User: Which surface of the Pseudomonas DUF3892 domain-containing protein does this nanobody cover?

Target: MYIQRIRVSKQTGNIVYVAAYEPGSDTFYWVHRGFIAQLINQGVPFNTRYKKGENWVTGARVEVYEGDFLRTVANGTERDNLESLPTEKV

Starting nanobody: QVQLQESGGGLVQAGGSLRLSCAASGNISRFYVMGWYRQAPGKEREFVAGIGYSGSTYYADSVKGRFTISRDNAKNTVYLQMNSLKPEDTAVYYCAVVAVQVTPEPSLRMYWGQGTQVTVSS

Computed backbone of the complex, before any changes:
């Protein structure tokens, strides 16, 4: 599963929602980060995904930390991180 | 196909309690989460609470400490115990399921119930 866009709280700066996409689809759902955390804890793999030119590139693995927060597994590439994704403030 | 049936809504005085139930039926992937959203008139549908298969729970800040989500895996049912209800909790409450199939290819489905009305009078 892929995360390509995020929504963050204006109040806290924390991620609240993520846009979750199927591979090869334009269809997405705004899903609360806690649902994503629970799916990851069940064993569903999530990665970031971003465009490089005209092509999609699979980014970093997403992991759960401190209960139900999301972060990317460190890989030395800033562009792979959750914080480098297209972001809306809510 | 997943079908969701909410129950337990109604009218309650402020400070009172209600317990909502949501039974899920149909072909559900083993990878799924269940939860509750609510929608007040003129507002967007907002997250309330969620629970994973392992029992991990999380809550919107506005309900934390007052609402408790729980799950009966044998019945494939989630419950929302709502205590210390306020007029601001008045909304239609929707059960939600996010289901993921990882084989042969990852796919995601979000399912909604029909909703159950909760009205909290002052």
């Amino acid at each position: 599963m892929y995360i390509q866009r995020i929504r963050v709280s204006k109040q806290t700066g924390n991620i609240v929602y993520v846009a979750a996409y199927e591979p090869g689809s334009d269809t997405f759902y705004w899903v609360h980060r806690g649902f994503i955390a629970q799916l990851i804890n069940q064993g569903v793999p999530f990665n970031t995904r971003y465009k490089k030119g005209e092509n999609w590139v699979t980014g970093a693995r997403v992991e759960v930390y401190e209960g139900d927060f999301l972060r990317t597994v460190a890989n030395g590439t800033e562009r792979d991180n959750l914080e480098s994704l297209p972001t809306e403030k809510v | 196909q997943v079908q969701l049936q909410e129950s337990g809504g109604g009218l309650v005085q402020a400070g009172g309690s209600l317990r909502l139930s949501c039974a899920a039926s149909g072909n559900i992937s083993r990878f799924y989460v269940m939860g509750w959203y609510r929608q007040a008139p003129g507002k967007e549908r907002e997250f309330v609470a969620g629970i994973g298969y392992s029992g991990s729970t999380y809550y919107a800040d506005s309900v934390k400490g007052r609402f408790t989500i729980s799950r009966d895996n044998a019945k494939n049912t989630v419950y929302l115990q709502m205590n210390s209800l306020k007029p601001e909790d008045t909304a239609v409450y929707y059960c939600a399921v996010v289901a993921v199939q990882v084989t042969p290819e990852p796919s995601l489905r979000m399912y909604w119930g029909q909703g159950t009305q909760v009205t909290v009078s002052s």

Reply: It covers a helix and the neighbouring strands and loops. The target helix presents Phe35, Gln38, Leu39 and Gln42 to the binder's CDR loops and framework, while CDR3 also reaches target Met1, Ala20, Tyr29 and Val44. Numbering is sequential along each chain, with no antibody scheme. All structures and outcomes here are computed, so experiments could tell a different story.

Each candidate is built on and compared with the incumbent, the best design so far. Its mutations carry forward only if it takes that place.

User: What does V102R in CDR3 do?

Reply: The modelled interaction is about unchanged, so the starting design stays. Neither valine nor arginine holds a steady contact with the target.

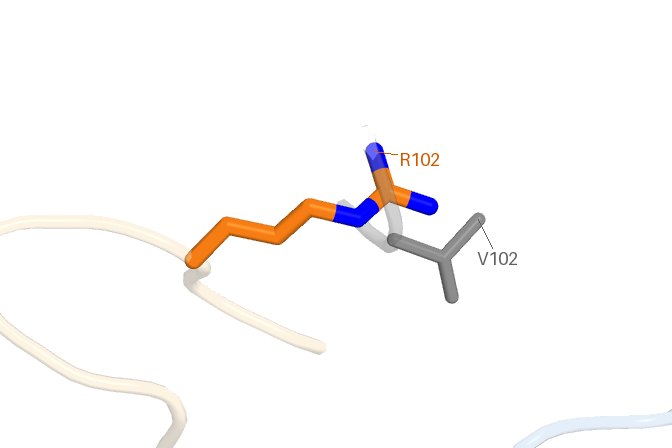
V102R, with the old binder overlaid on the new pose: old side chain gray, new orange, and target residues, blue in close-ups, too distant to appear. In every panel, a dashed line is a polar contact in that particular model; some don't hold up in repeat predictions, and the text doesn't count them.

User: What about S56N in CDR2, with L108F and M110Q in CDR3?

Reply: A predicted gain makes this the incumbent. Binder Leu108 touched target Met1 and Ala20; Phe108 adds Tyr29, Val31, Phe46 and Glu22, with a backbone hydrogen bond to the last. Binder Gln110 keeps methionine's contact with target Tyr29 and hydrogen-bonds to the Trp30 backbone. Binder position 56 still only grazes target Gln38. The ring plausibly fills a hydrophobic patch while the amide pairs with a strand, but neither is tested alone.

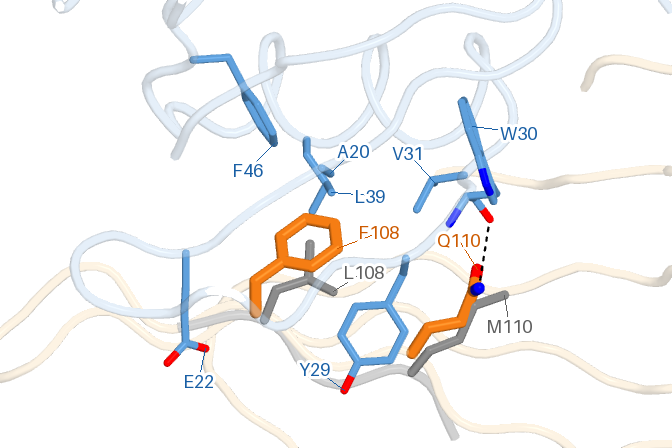
L108F and M110Q among target Ala20, Glu22, Tyr29, Trp30, Val31 and Phe46.

User: And V100S in CDR3?

Reply: The predicted loss is large. Binder Val100 rests against target Met1, Leu39 and Val44, whereas serine makes no lasting contact, and binder Gln110 loses its hydrogen bond. A small polar group seems ill suited to this greasy patch.

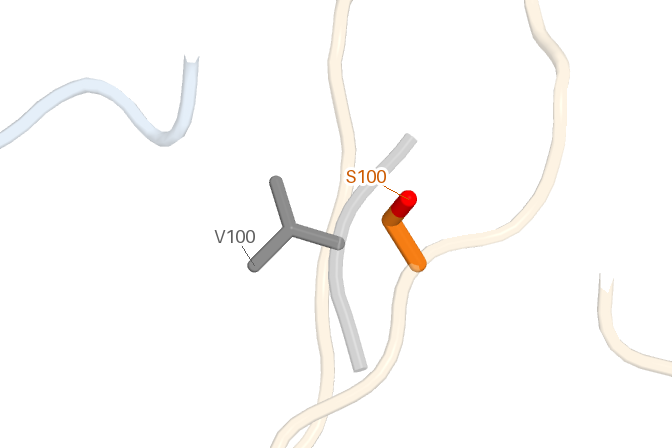
V100S, with the old binder overlaid on the new pose and no target residue near enough to draw.

User: How does V33I in CDR1 fare with F108L?

Reply: It is far less likely to bind, by the model, which cannot place it reliably. Binder Val33 lay against target Phe35, Gln38 and Leu39. Isoleucine may crowd that helix, but the Phe108 ring disappears too, so the cause is uncertain.

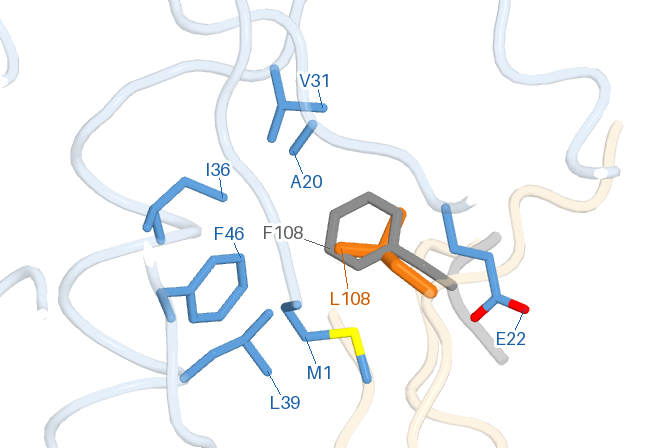
F108L beside target Met1, Ala20, Val31 and Phe46.

User: What happens with V102N and P106R in CDR3?

Reply: The modelled interaction gets much weaker. In the incumbent, binder Val102 meets target Val44 and Pro45, and binder Pro106 meets target Pro23. Asparagine lets go, and arginine only brushes the surface. A new salt bridge from binder Glu44 to target Arg7 apparently cannot replace the nonpolar packing.

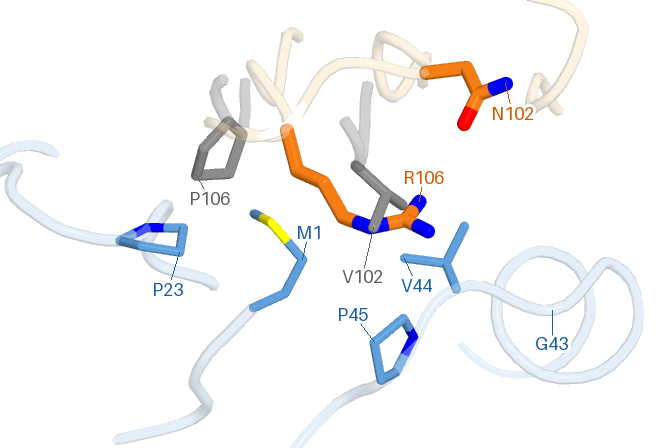
P106R and V102N near target Met1, Pro23, Val44 and Pro45.

User: And V100L with F108Y?

Reply: This brings a large predicted loss, with no dependable binding geometry. Both original side chains sat against hydrophobic target residues, where an extra carbon or hydroxyl may not fit.

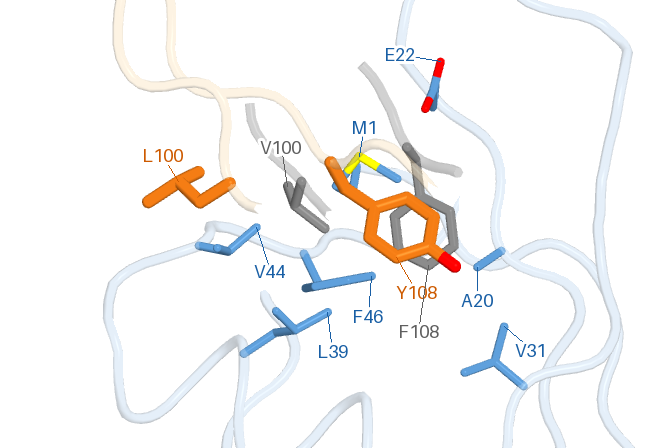
F108Y and V100L near target Met1, Ala20, Leu39, Val44 and Phe46.

User: What about Y32N in CDR1, plus F108L and Q110M?

Reply: By the model, binding becomes far less likely. Binder Asn32 lacks tyrosine's backbone hydrogen bond to target Gln42, binder Leu108 keeps only target Met1 and Phe46, and binder Met110 cannot supply glutamine's bond to target Trp30. New framework contacts appear but do not seem to compensate.

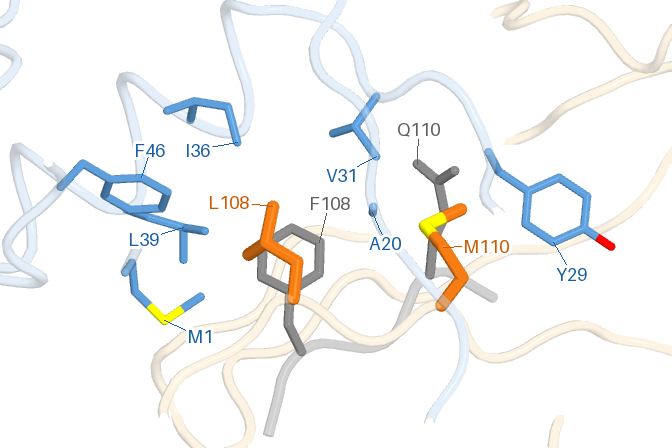
F108L and Q110M beside target Met1, Tyr29, Val31 and Phe46.

User: How about V33L with S107N in CDR3?

Reply: Predicted binding falls sharply, and the model finds no convincing placement. Binder Ser107 only skimmed the target, while Val33 sat against its helix. Crowding by leucine is therefore plausible, though unproven.

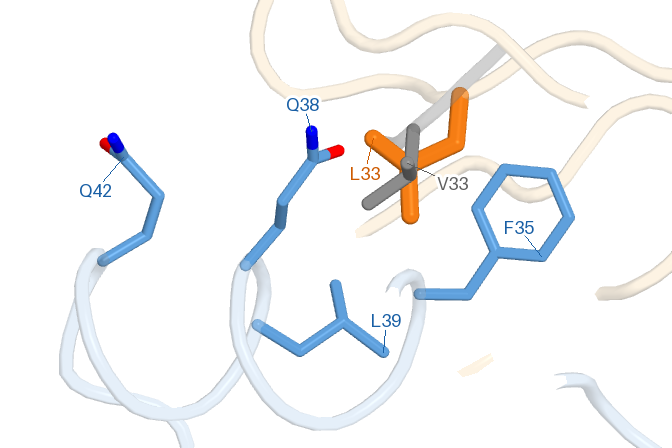
V33L facing target Phe35, Gln38, Leu39 and Gln42.

User: And V100I with Q110V?

Reply: The modelled interaction weakens greatly, leaving no trustworthy pose. Valine at binder position 110 has no amide for the target Trp30 backbone, and isoleucine adds bulk near target Leu39. Either could matter.

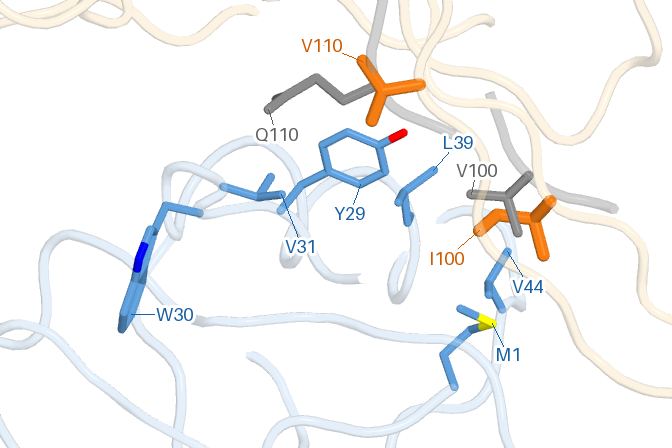
V100I and Q110V near target Met1, Tyr29, Trp30, Leu39 and Val44.

User: What do E105R and R109K in CDR3 do?

Reply: This candidate is more likely to bind, by the model, and becomes the incumbent. Binder Lys109 keeps arginine's salt bridge to target Glu22, and position 105 has no stable contact before or after. Binder Phe108 trades packing against target Glu22 for Ile36. These small shifts do not clearly explain the gain.

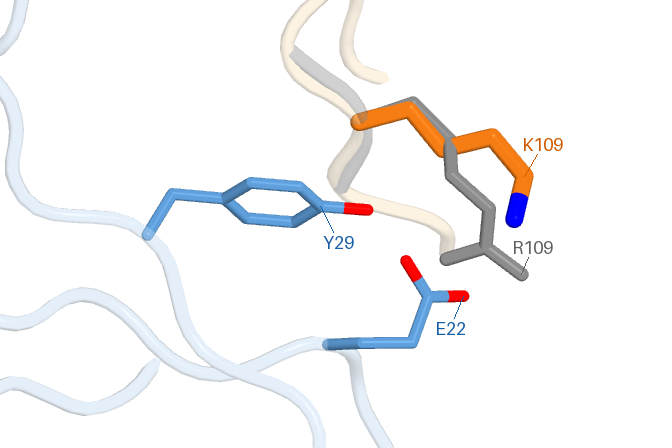
R109K beside target Glu22 and Tyr29.

User: What about P106V with K109D?

Reply: A large predicted loss follows. Binder Val106 still meets target Pro23, but Asp109 gives up the salt bridge to target Glu22 and merely grazes Tyr29. Charge reversal near an acid is the likelier cause, although some packing elsewhere also goes.

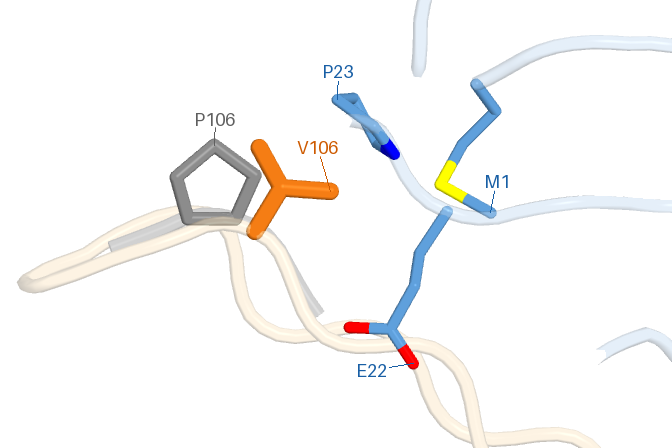
P106V near target Met1, Glu22 and Pro23.

User: And G35A in CDR1?

Reply: The candidate is far less likely to bind, by the model, and has no reliable pose. Binder Gly35 lightly touches target Phe35. Since only a methyl group is added, the glycine probably leaves room that this ring needs.

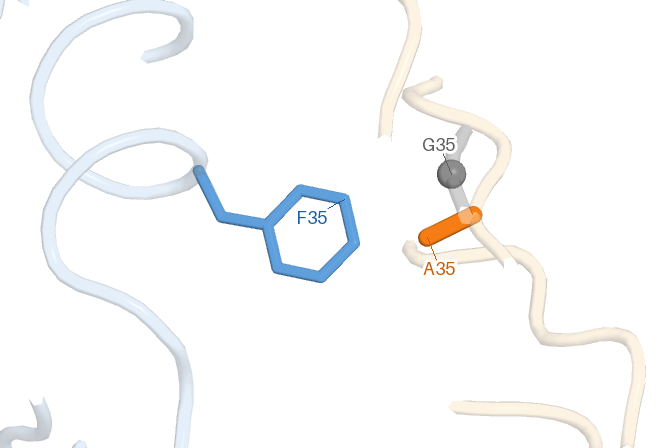
Binder G35A beside target Phe35.

User: How do Q101Y, P106V and F108V fare in CDR3?

Reply: Together they make the modelled interaction much weaker. Binder Val108 reaches target Met1, Glu22 and Tyr29 but loses Ala20, Val31, Ile36 and Phe46, suggesting it is too short. Binder Tyr101 loses glutamine's faint touch on target Met1, which binder Val106 now contacts. The polar links from binder Lys109 and Gln110 also vanish.

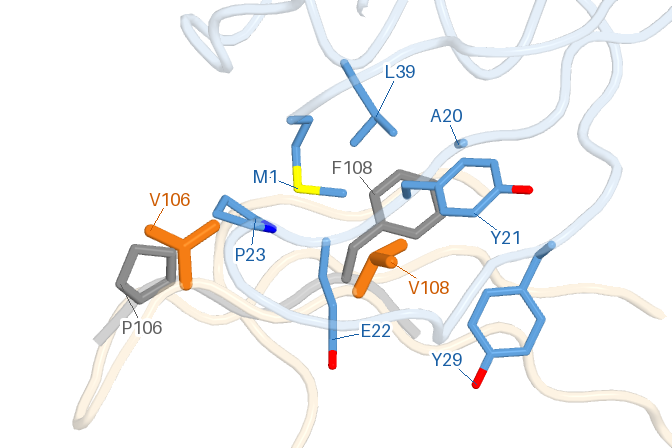
F108V and P106V among target Met1, Ala20, Glu22, Pro23 and Tyr29.

User: What about V102G with S107E?

Reply: The result is a large predicted loss. Glycine removes the packing against target Val44 and Pro45. Binder Glu107 puts a negative charge near target Glu22, whose salt bridge to binder Lys109 breaks. Lost packing and repulsion may both contribute.

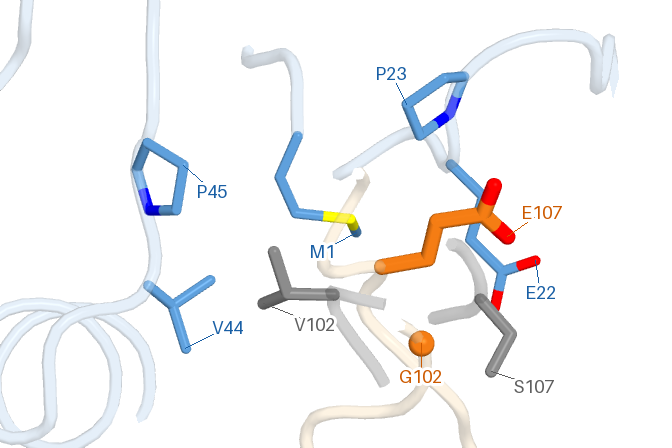
S107E and V102G near target Glu22, Pro23, Val44 and Pro45.

User: And Y32S and V100I, with G50D in CDR2?

Reply: Modelled binding gets far weaker. Binder Gly50 hardly reached the helix, while Asp50 packs against and hydrogen-bonds to target Phe35 and Gln38. However, binder Ser32 loses the bond to target Gln42, and binder Ile100 keeps only target Leu39. Burying an acid may also cost more than its new bonds return.

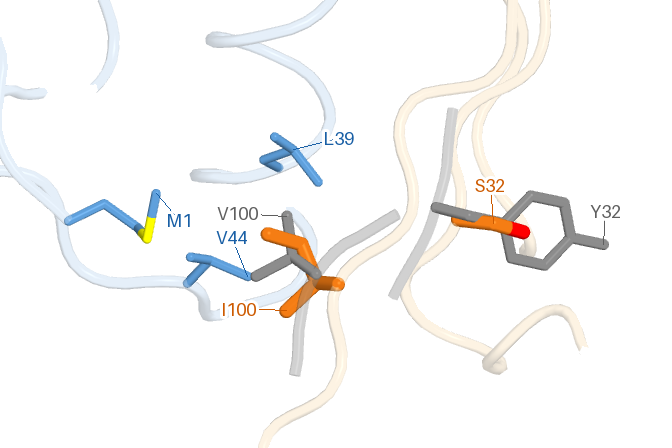
V100I and Y32S with target Met1, Leu39 and Val44.

User: What does S107T do?

Reply: Predicted binding holds about level, and the incumbent stays. Like serine, threonine only skims the target, so this edge position seems to tolerate a small neutral substitute.

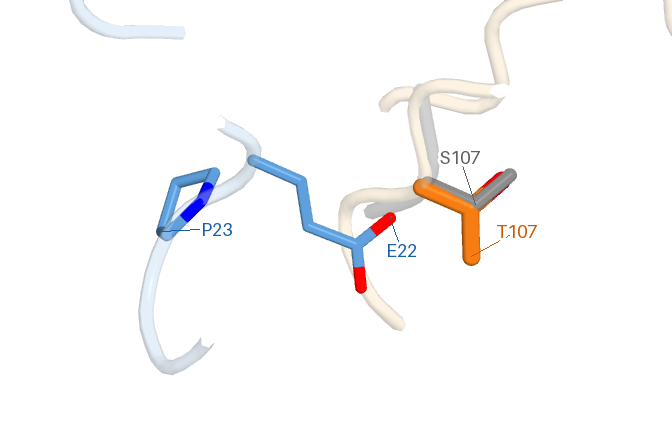
S107T beside target Glu22 and Pro23.

User: How about V33L, G35L and K109N?

Reply: The model finds binding far less likely and offers no credible pose. Both leucines add bulk facing target Phe35, and asparagine removes the charge that paired with target Glu22. Their effects cannot be separated.

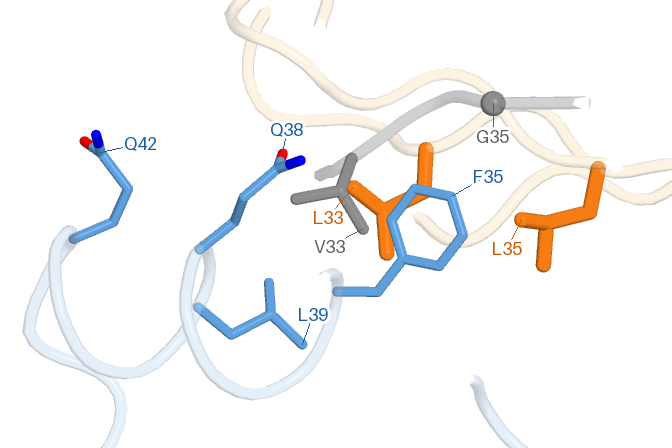
V33L and G35L facing target Phe35, Gln38, Leu39 and Gln42.

User: And Y58F in CDR2?

Reply: The modelled interaction gets stronger, making this the incumbent. Binder Phe58 keeps the packing against target Gly34, Phe35 and Gln38, while losing tyrosine's His32 contact and hydrogen bonds to the helix backbone. The contacts do not explain the gain; perhaps the hydroxyl cost more to bury than it repaid.

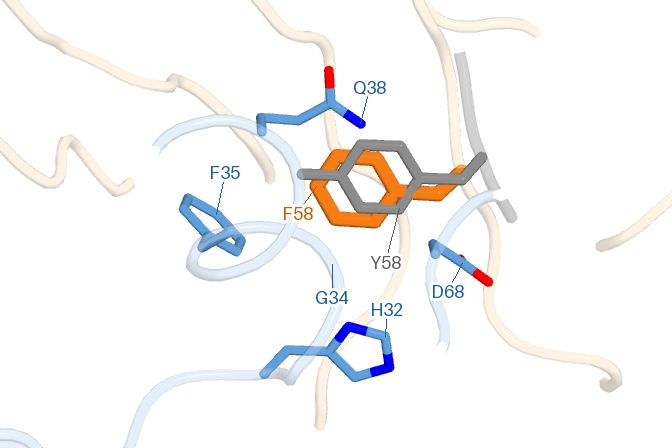
Y58F beside target His32, Gly34, Phe35, Gln38 and Asp68.

User: What about A96L and S107D in CDR3?

Reply: That is a predicted loss. Binder Leu96 packs against target Phe35, which alanine scarcely reached, but binder Asp107 brings like charge near target Glu22. Binder Phe108 also loses target Ile36 and Phe46. Repulsion would fit the Glu107 candidate too, though neither acid is tested alone.

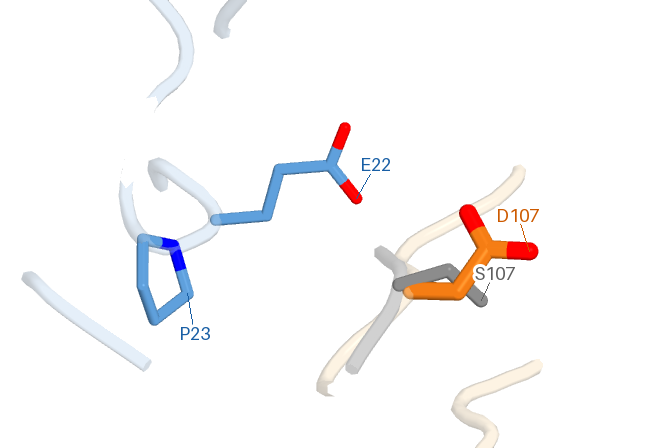
S107D near target Glu22 and Pro23.

User: Which design comes out best?

Reply: The one carrying S56N, Y58F, E105R, L108F, R109K and M110Q, a large predicted gain over the start, with a confidently modelled interface.

Final nanobody: QVQLQESGGGLVQAGGSLRLSCAASGNISRFYVMGWYRQAPGKEREFVAGIGYSGNTFYADSVKGRFTISRDNAKNTVYLQMNSLKPEDTAVYYCAVVAVQVTPRPSFKQYWGQGTQVTVSS

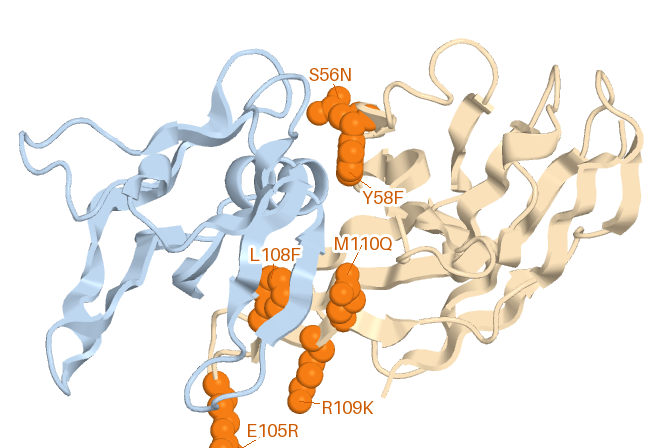
The final complex, with the target pale blue, the binder pale orange and side chains that differ from the start as orange spheres.

User: What does this target want from a binder?

Reply: The predictions favor a close hydrophobic fit around target Phe35, supplied by binder Val33, Tyr37, Phe47, Phe58 and Val98, with Gly35 apparently leaving room. In CDR3 they favor valine at 100 against target Met1, Leu39 and Val44. On evidence from combined mutations, they also favor phenylalanine at 108 against the target strands, glutamine at 110 for the target Trp30 backbone, a positive charge at 109 for target Glu22, and nonpolar contacts from binder Val102 and Pro106.

They argue against adding a side chain at binder position 35 or putting serine at 100. Less certainly, they disfavor extra bulk at 33 or 100, replacing Phe108, and acids at 107 or 109 near target Glu22.